Engineer: The starting design is a 74-residue minibinder against HypA, a hydrogenase maturation factor from the Terrabacteria group.

Target: MPFWRRSPVPSHGSAPPHRKEDAMHEMALCRNVADIVLEEASRANAVRVSGIYLTIGYGRDIVEDLFETMLAWMLRDTIAAEAKLHLTRVPFTVQCDDCGHVFHVDVHDRSTWHCPRCSSTCYELNSGMEFYVNDIEIIGKTDLPDITA

Starting design: MEKRRYRANLFPPSDGSDRYRLVIQPTRDGKVVRESVYEAAKDSEEFREALKALERLKRSGLPIRLGLLKRPVR

Co-folded model of the target and the binder:
């Protein structure tokens, strides 16, 4: 997916090459997620993180099982060790340059590489390259005396 | 048996507004049961009361889903 992230989907129908998975890139992304989760939990004075909500565009070519496994491992000795991971995938969509229609493009199905309204093959990225931590679910400190973790 | 949970979303001011909106929503079985909306300028007493309400909720020990973080991953 990185090839077509760097440029608009080609107007003359050349198939975009799929970016090969790079475990080092996924590990760096996992570390960023872990850091963000722990930073936000600290800012909220959480004693436990029970949920992590990620939004990842379909255009981000990530091996979900590998990503989830690495993230769980990085968090195993933290307050987020038992957090449930929630992935929301955002469709890869483009906006037609000729008529303005927003439509879904499946990079694995060439029959979707044109505007369904006007048949144009000229369009620009609208969604699908997102990657962010959207929500965390926390458990806060109670007013219980003499309880320290 | 699903324990009661909460969602809390802090909306920053939109263009042309100086008012924050804090929306606190109890949920049950993943469905929003009701919502409390606190809308106030950031320096107002109303906003301080909204933040106090959120802090009191954190001290209950119930799970709270903090939304709209929008933290980009790099």
């Amino acid at each position: 997916m990185p090839f077509w992230r760097r440029s608009p989907v080609p107007s003359h129908g050349s198939a975009p090459p799929h970016r090969k998975e790079d475990a080092m890139h996924e590990m760096a992304l996992c570390r960023n997620v872990a850091d963000i989760v722990l930073e936000e939990a600290s800012r909220a004075n959480a004693v436990r993180v029970s949920g992590i909500y990620l939004t990842i565009g379909y255009g981000r070519d990530i091996v979900e099982d590998l990503f989830e496994t690495m993230l769980a491992w990085m968090l195993r000795d933290t307050i987020a060790a038992e957090a449930k991971l929630h992935l929301t995938r955002v469709p890869f969509t483009v906006q037609c340059d000729d008529c303005g229609h927003v439509f879904h493009v499946d990079v694995h199905d060439r029959s979707t590489w044109h505007c369904p309204r006007c048949s144009s093959t000229c369009y620009e990225l609208n969604s699908g390259m997102e990657f962010y931590v959207n929500d965390i679910e926390i458990i806060g400190k109670t007013d219980l005396p003499d309880i320290t973790a | 048996m699903e324990k009661r949970r909460y969602r809390a979303n802090l909306f920053p001011p939109s263009d042309g507004s100086d008012r924050y909106r804090l929306v606190i929503q109890p949920t049950r079985d993943g469905k929003v049961v009701r919502e409390s909306v606190y809308e106030a300028a950031k320096d107002s007493e109303e906003f301080r009361e909204a933040l106090k309400a959120l802090e009191r909720l954190k001290r209950s020990g119930l799970p709270i889903r903090l939304g709209l973080l929008k933290r980009p991953v790099r």

How does it sit?

Analyst: Its C-terminal stretch pairs backbone to backbone with the target strand from F131 to I138. Binder L69 and R71 also reach the target helix around E40, and several arginines meet acidic target residues. All structures and binding changes here come from computation, with none measured.

Engineer: Trial 1 combines R5K, R59N and L66I. Binder R5 and R59 form salt bridges with target E137 and D143, while L66 bonds to the backbone of I136 and rests against I138.

Analyst: Predicted binding is greatly reduced, with no reliable placement of the binder. Asparagine gives up a charge, lysine shortens the reach, and isoleucine branches closer to the backbone. Any could contribute.

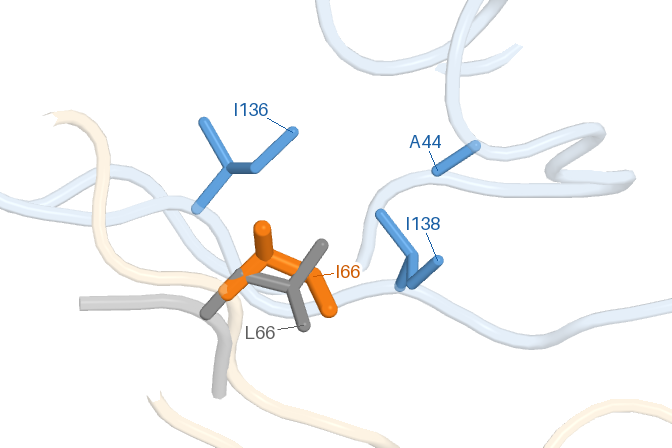
L66I near target A44, I136 and I138, with the old side chain gray, the new one orange and target residues blue. Here and below, any dashes link polar atoms that lie close in one sampled model; the description keeps to bonds found in a majority of the models.

Engineer: Trial 2 tries K58H and L69K. Binder K58 touches target A44 and hydrogen-bonds to its backbone; L69 lies against E40 and N134 through I136.

Analyst: This ranks far lower, and its pose is uncertain. Histidine may fall short of A44, and lysine may fill leucine's space between helix and strand poorly.

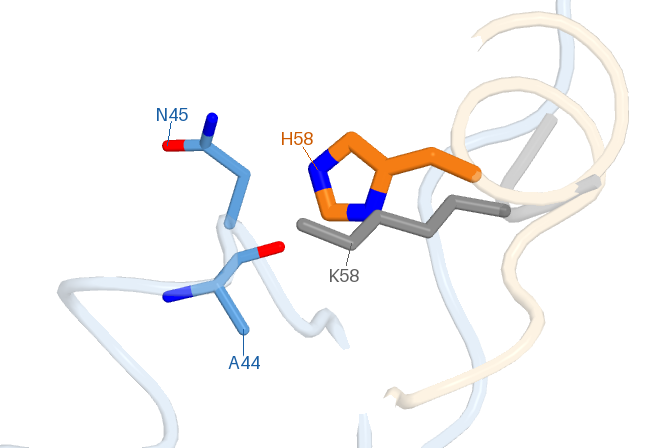
K58H near target A44 and N45, overlaid on the earlier design's pose.

Engineer: What about R59I with L68K in trial 3? Binder R59 pairs with target D143, and L68 makes a backbone hydrogen bond to N134.

Analyst: The variant is expected to be a much weaker binder, without a dependable pose. Isoleucine cannot form the salt bridge, a plausible cost, though L68K may share responsibility.

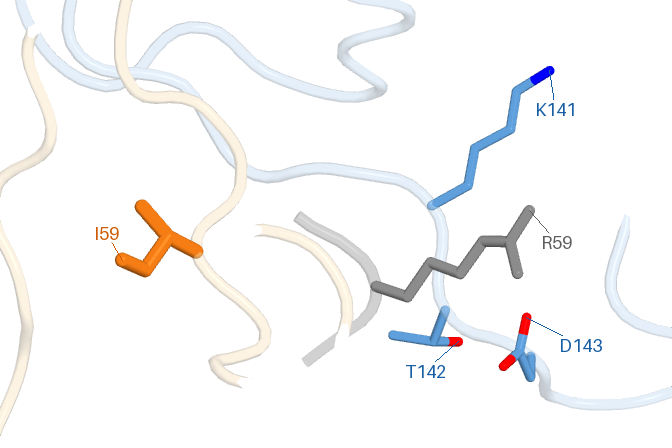
R59I near target K141, T142 and D143, overlaid on the earlier design's pose.

Engineer: Trial 4 makes K58R and V73L. Binder K58 meets target A44, while V73 nestles against L29, V33, F131 and Y132.

Analyst: It ranks far lower and cannot be placed with confidence. Both mutations keep the chemical class but add bulk, so one or both sites may be sensitive to shape.

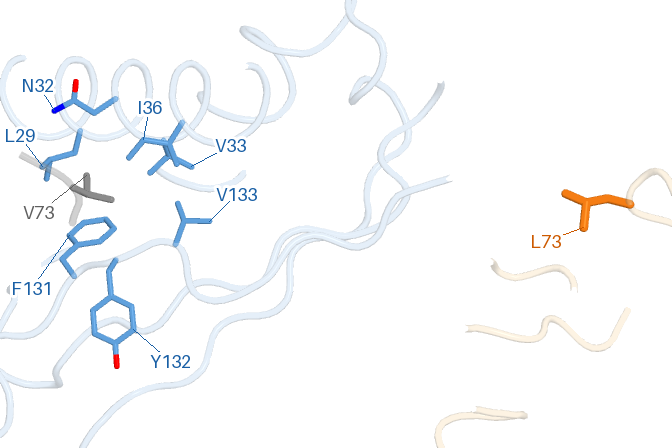
V73L among target L29, V33, F131 and Y132, overlaid on the earlier design's pose.

Engineer: Trial 5 brings R5Y, L69R and V73Y. These replace the salt bridge to target E137, the leucine beside E40 and I136, and the valine against F131.

Analyst: Predicted binding is reduced, and the pose shifts. Binder Y5 only grazes E137, R69 makes backbone bonds to V133 and N134, and Y73 meets L29 and hydrogen-bonds to target R60. Binder L68 and K70 gain packing, but R71 loses I36 and its E39 salt bridge. The new contacts apparently fail to compensate.

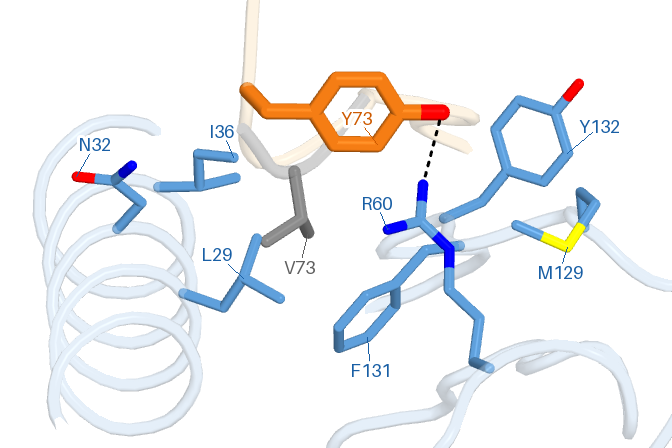
V73Y with target L29, R60, F131 and Y132.

Engineer: Trial 6 pairs E45P, in the binder's helix and without lasting target contact, with I64V, whose backbone bonds to target I138.

Analyst: This ranks higher and becomes the working design, carrying both mutations forward. V64 keeps the backbone bond, while binder K58 loses its bond to A44. The contacts don't explain the gain.

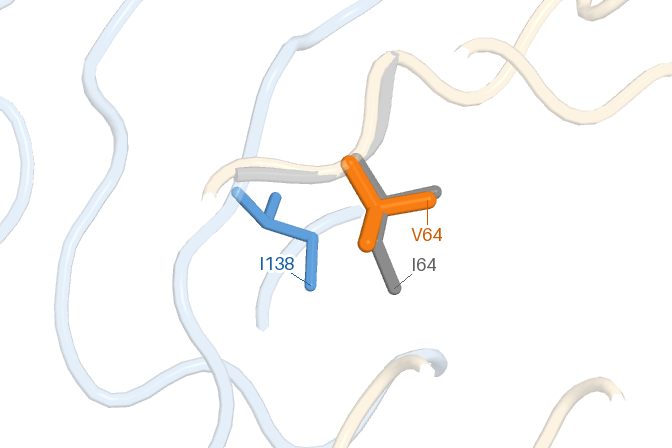
I64V beside target I138.

Engineer: Trial 7 adds L62M, L69H and R71Q. Binder L62 brushes target I138 and I139, and L69 sits between helix and strand. R71 lies on I36 and forms salt bridges with E39 and E40, despite the positive R43 nearby.

Analyst: A much weaker binder is expected, with no trustworthy pose. Neutral glutamine cannot replace those salt bridges, and histidine is more polar than leucine. Their separate effects are unknown.

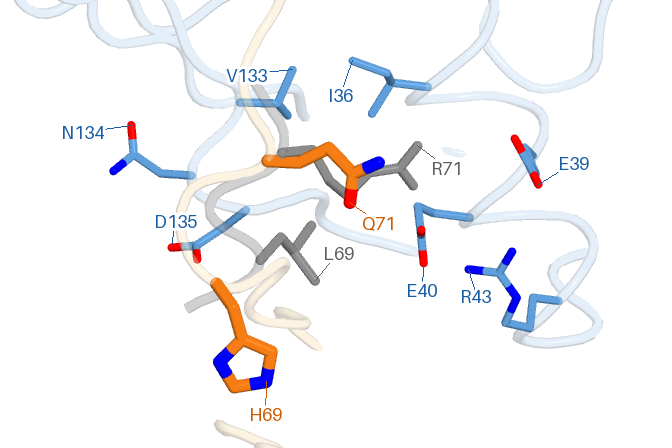
R71Q and L69H near target I36, E39, E40, R43 and N134.

Engineer: In trial 8, the mutations are K58S and K70H. Binder K58 now bonds backbone to backbone with target G140, as K70 does with V133.

Analyst: Predicted binding is sharply reduced, and the placement is unreliable. Backbone bonds could in principle survive either swap, so the lysines' length or charge may matter against this acidic surface.

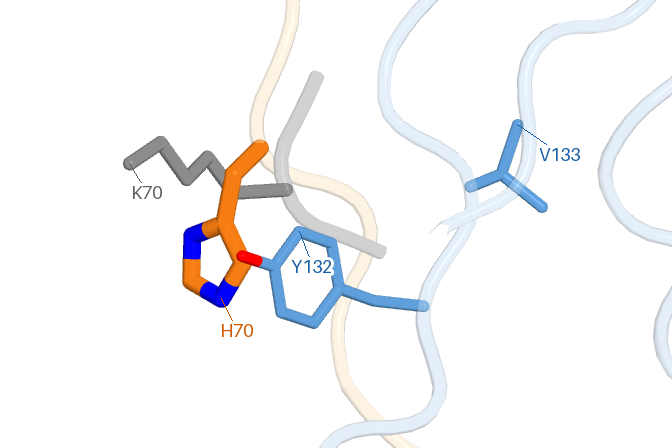
K70H beside target Y132 and V133.

Engineer: Trial 9 changes neighbours, R65L and L66Y. Binder R65 lies across target Y53, D135 and E137, with a salt bridge to D135; L66 touches I138.

Analyst: The pair ranks far lower, with no convincing pose. Leucine leaves D135 without that charged partner, and tyrosine may be too large beside I138.

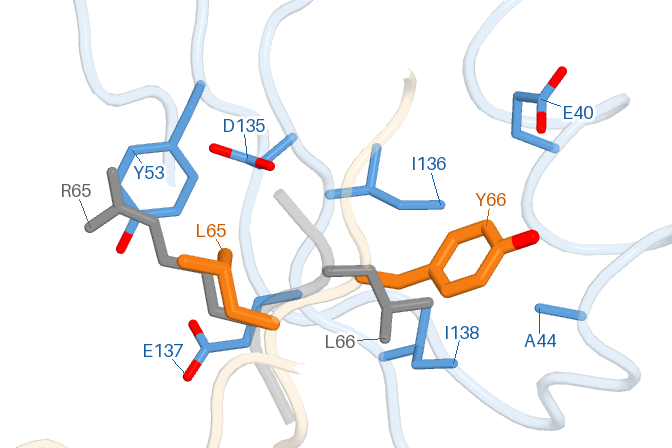
L66Y and R65L near target Y53 and D135 through I138.

Engineer: Trial 10 uses L69K with R71F. Both original residues touch target E40, with L69 also against I136 and R71 paired with E39.

Analyst: Predicted binding is heavily reduced, leaving the pose unresolved. Phenylalanine offers the glutamates no countercharge. Each replacement of L69 so far has been polar and accompanied a drop, suggesting a hydrophobic preference, though none came alone.

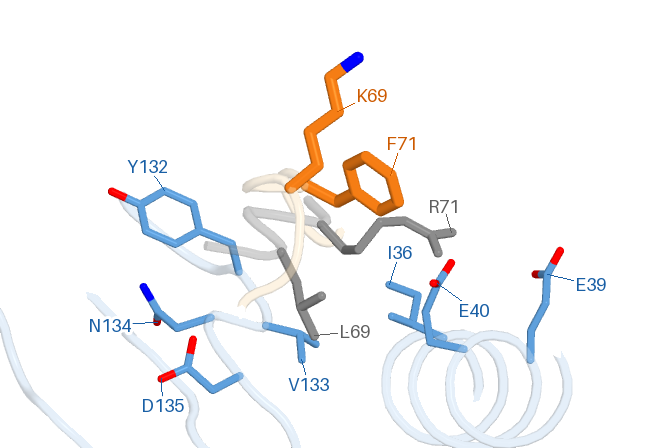
R71F and L69K near target I36, E39, E40 and N134.

Engineer: Trial 11 tries G61R and V64L. Binder G61 lightly touches target I139, and V64 pairs with the backbone of I138.

Analyst: This is expected to be a far weaker binder, and no pose is well supported. The loop may need glycine's flexibility, or the strand may prefer a beta-branched residue such as valine or isoleucine.

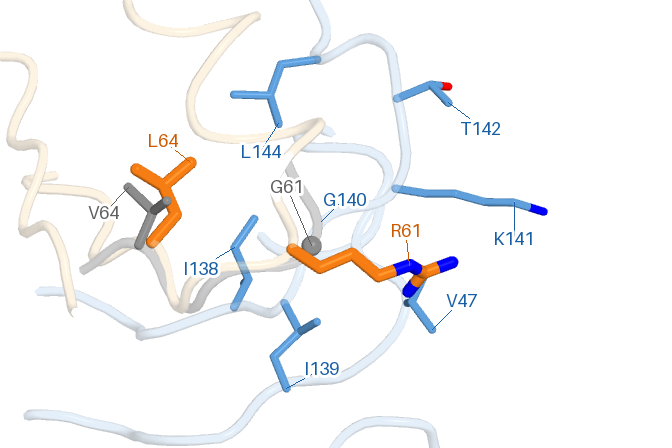
V64L and G61R near target I138 through T142.

Engineer: Trial 12 introduces L51K and L68P. Binder L51 is a helix residue with no persistent target contact; L68 has the backbone bond to target N134.

Analyst: Predicted binding is improved, and both mutations join the working design. K51 still makes no steady contact. P68 loses the hydrogen bond and just skims N134 and D135, while binder R7 gains a salt bridge to D135. Proline may stiffen the loop helpfully, although L51K could contribute too.

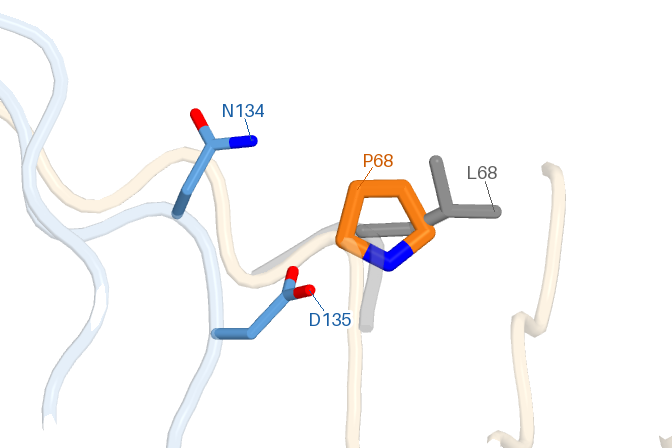
L68P beside target N134 and D135.

Engineer: Trial 13 combines N9S, S14D and L62I. Of these binder residues, only L62 has even slight contact, with target I138 and I139.

Analyst: It ranks far lower. S9 and D14 make no steady contact, and I62 grazes only I138. Binder K58 gains contacts with A44 and I138, but R7 loses its salt bridge, which may explain part of the drop.

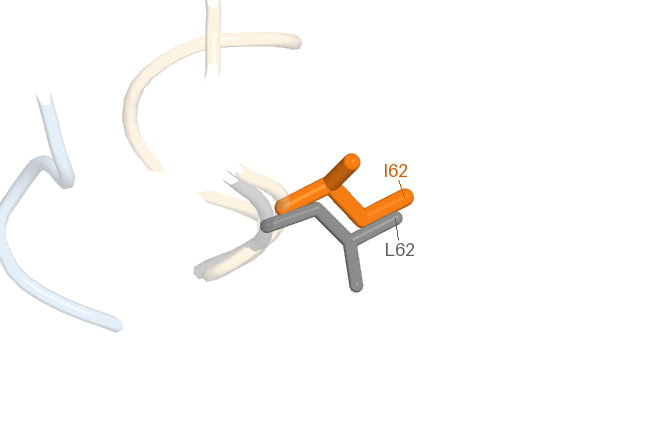
L62I, with no target residue close enough to draw.

Engineer: Trial 14 puts L62I with K31R. Binder K31 is in a loop without regular target contact, and L62 again starts beside I138 and I139.

Analyst: Predicted binding is reduced. R31 stays uninvolved, I62 again loses I139, and binder K58 picks up I138. Two declines sharing L62I suggest that leucine suits this loop better, without isolating the cause.

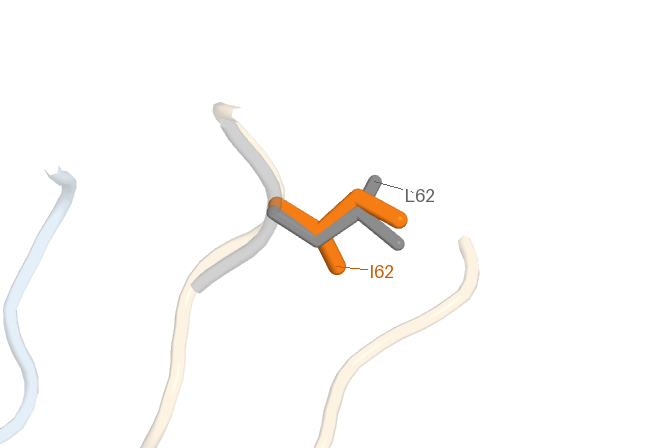
L62I, with no target residue within drawing range.

Engineer: Trial 15 makes E2A and D18G, at binder loop positions with no steady hold on the target.

Analyst: Predicted binding is essentially unchanged, so the working design stays as it is. Neither new residue engages the target, and binder K58 gains contact with I138 to no clear benefit.

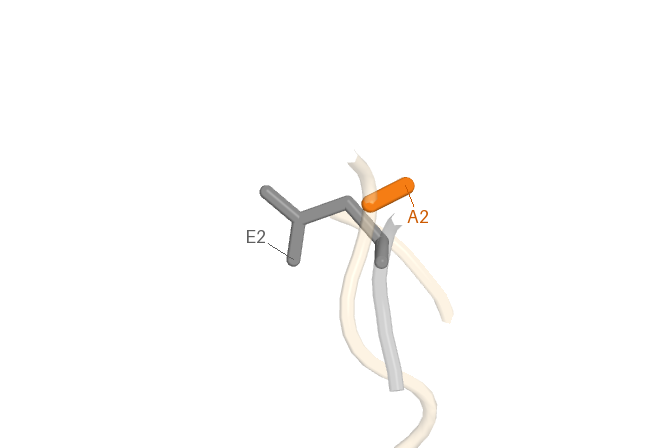
E2A, with no target residue near enough to show.

Engineer: Trial 16 has S14D, L57A and P72K. Binder S14 and L57 lack sustained target contact, while P72 skims N32, I36, F131 and Y132.

Analyst: This is expected to be a stronger binder, and all three mutations are kept. K72 has the same light contacts, D14 and A57 have no steady ones, and binder K58 regains its bond to A44. Removing proline may relax the strand, but the credit cannot be divided. S14D, also present in trial 13, is evidently tolerable in this combination.

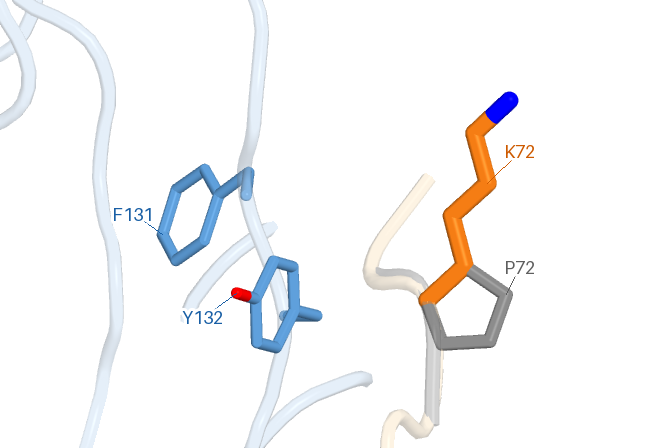
P72K beside target F131 and Y132.

Engineer: Which design is best overall?

Analyst: The one from trial 16, carrying S14D, E45P, L51K, L57A, I64V, L68P and P72K. It ranks far higher than the start, and its interface is predicted with confidence.

Final design: MEKRRYRANLFPPDDGSDRYRLVIQPTRDGKVVRESVYEAAKDSPEFREAKKALERAKRSGLPVRLGPLKRKVR

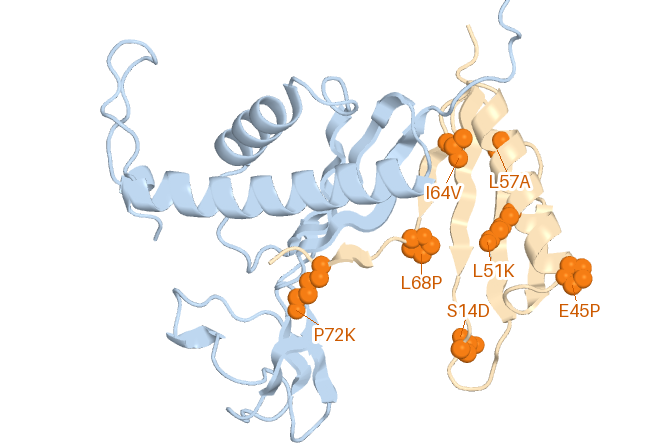
The final complex, with the target pale blue, the binder pale orange and side chains that differ from the start as orange spheres.

Engineer: What does this target want from a binder?

Analyst: The predictions favor preserving the backbone pairing from binder V64, L66, L69, K70, R71 and V73 to the target strand between F131 and I138. They favor modest hydrophobic side chains along it: L66 against I138, L69 against I136, and V73 against V33, F131 and Y132. Acidic target residues appear to want long positive partners: binder R5 for E137, R59 for D143, R65 for D135, and R71 for E39 and E40. Lysine is also favored at binder position 58, near target A44 and I138.

The predicted gains come from mutations that leave those anchors intact and alter lightly engaged, backbone-bonded or noncontacting positions. The predictions argue against removing the arginines' charges, enlarging L66 or V73, making L69 polar, or disturbing G61 and L62. Since every trial changes several residues, each of these preferences remains an inference.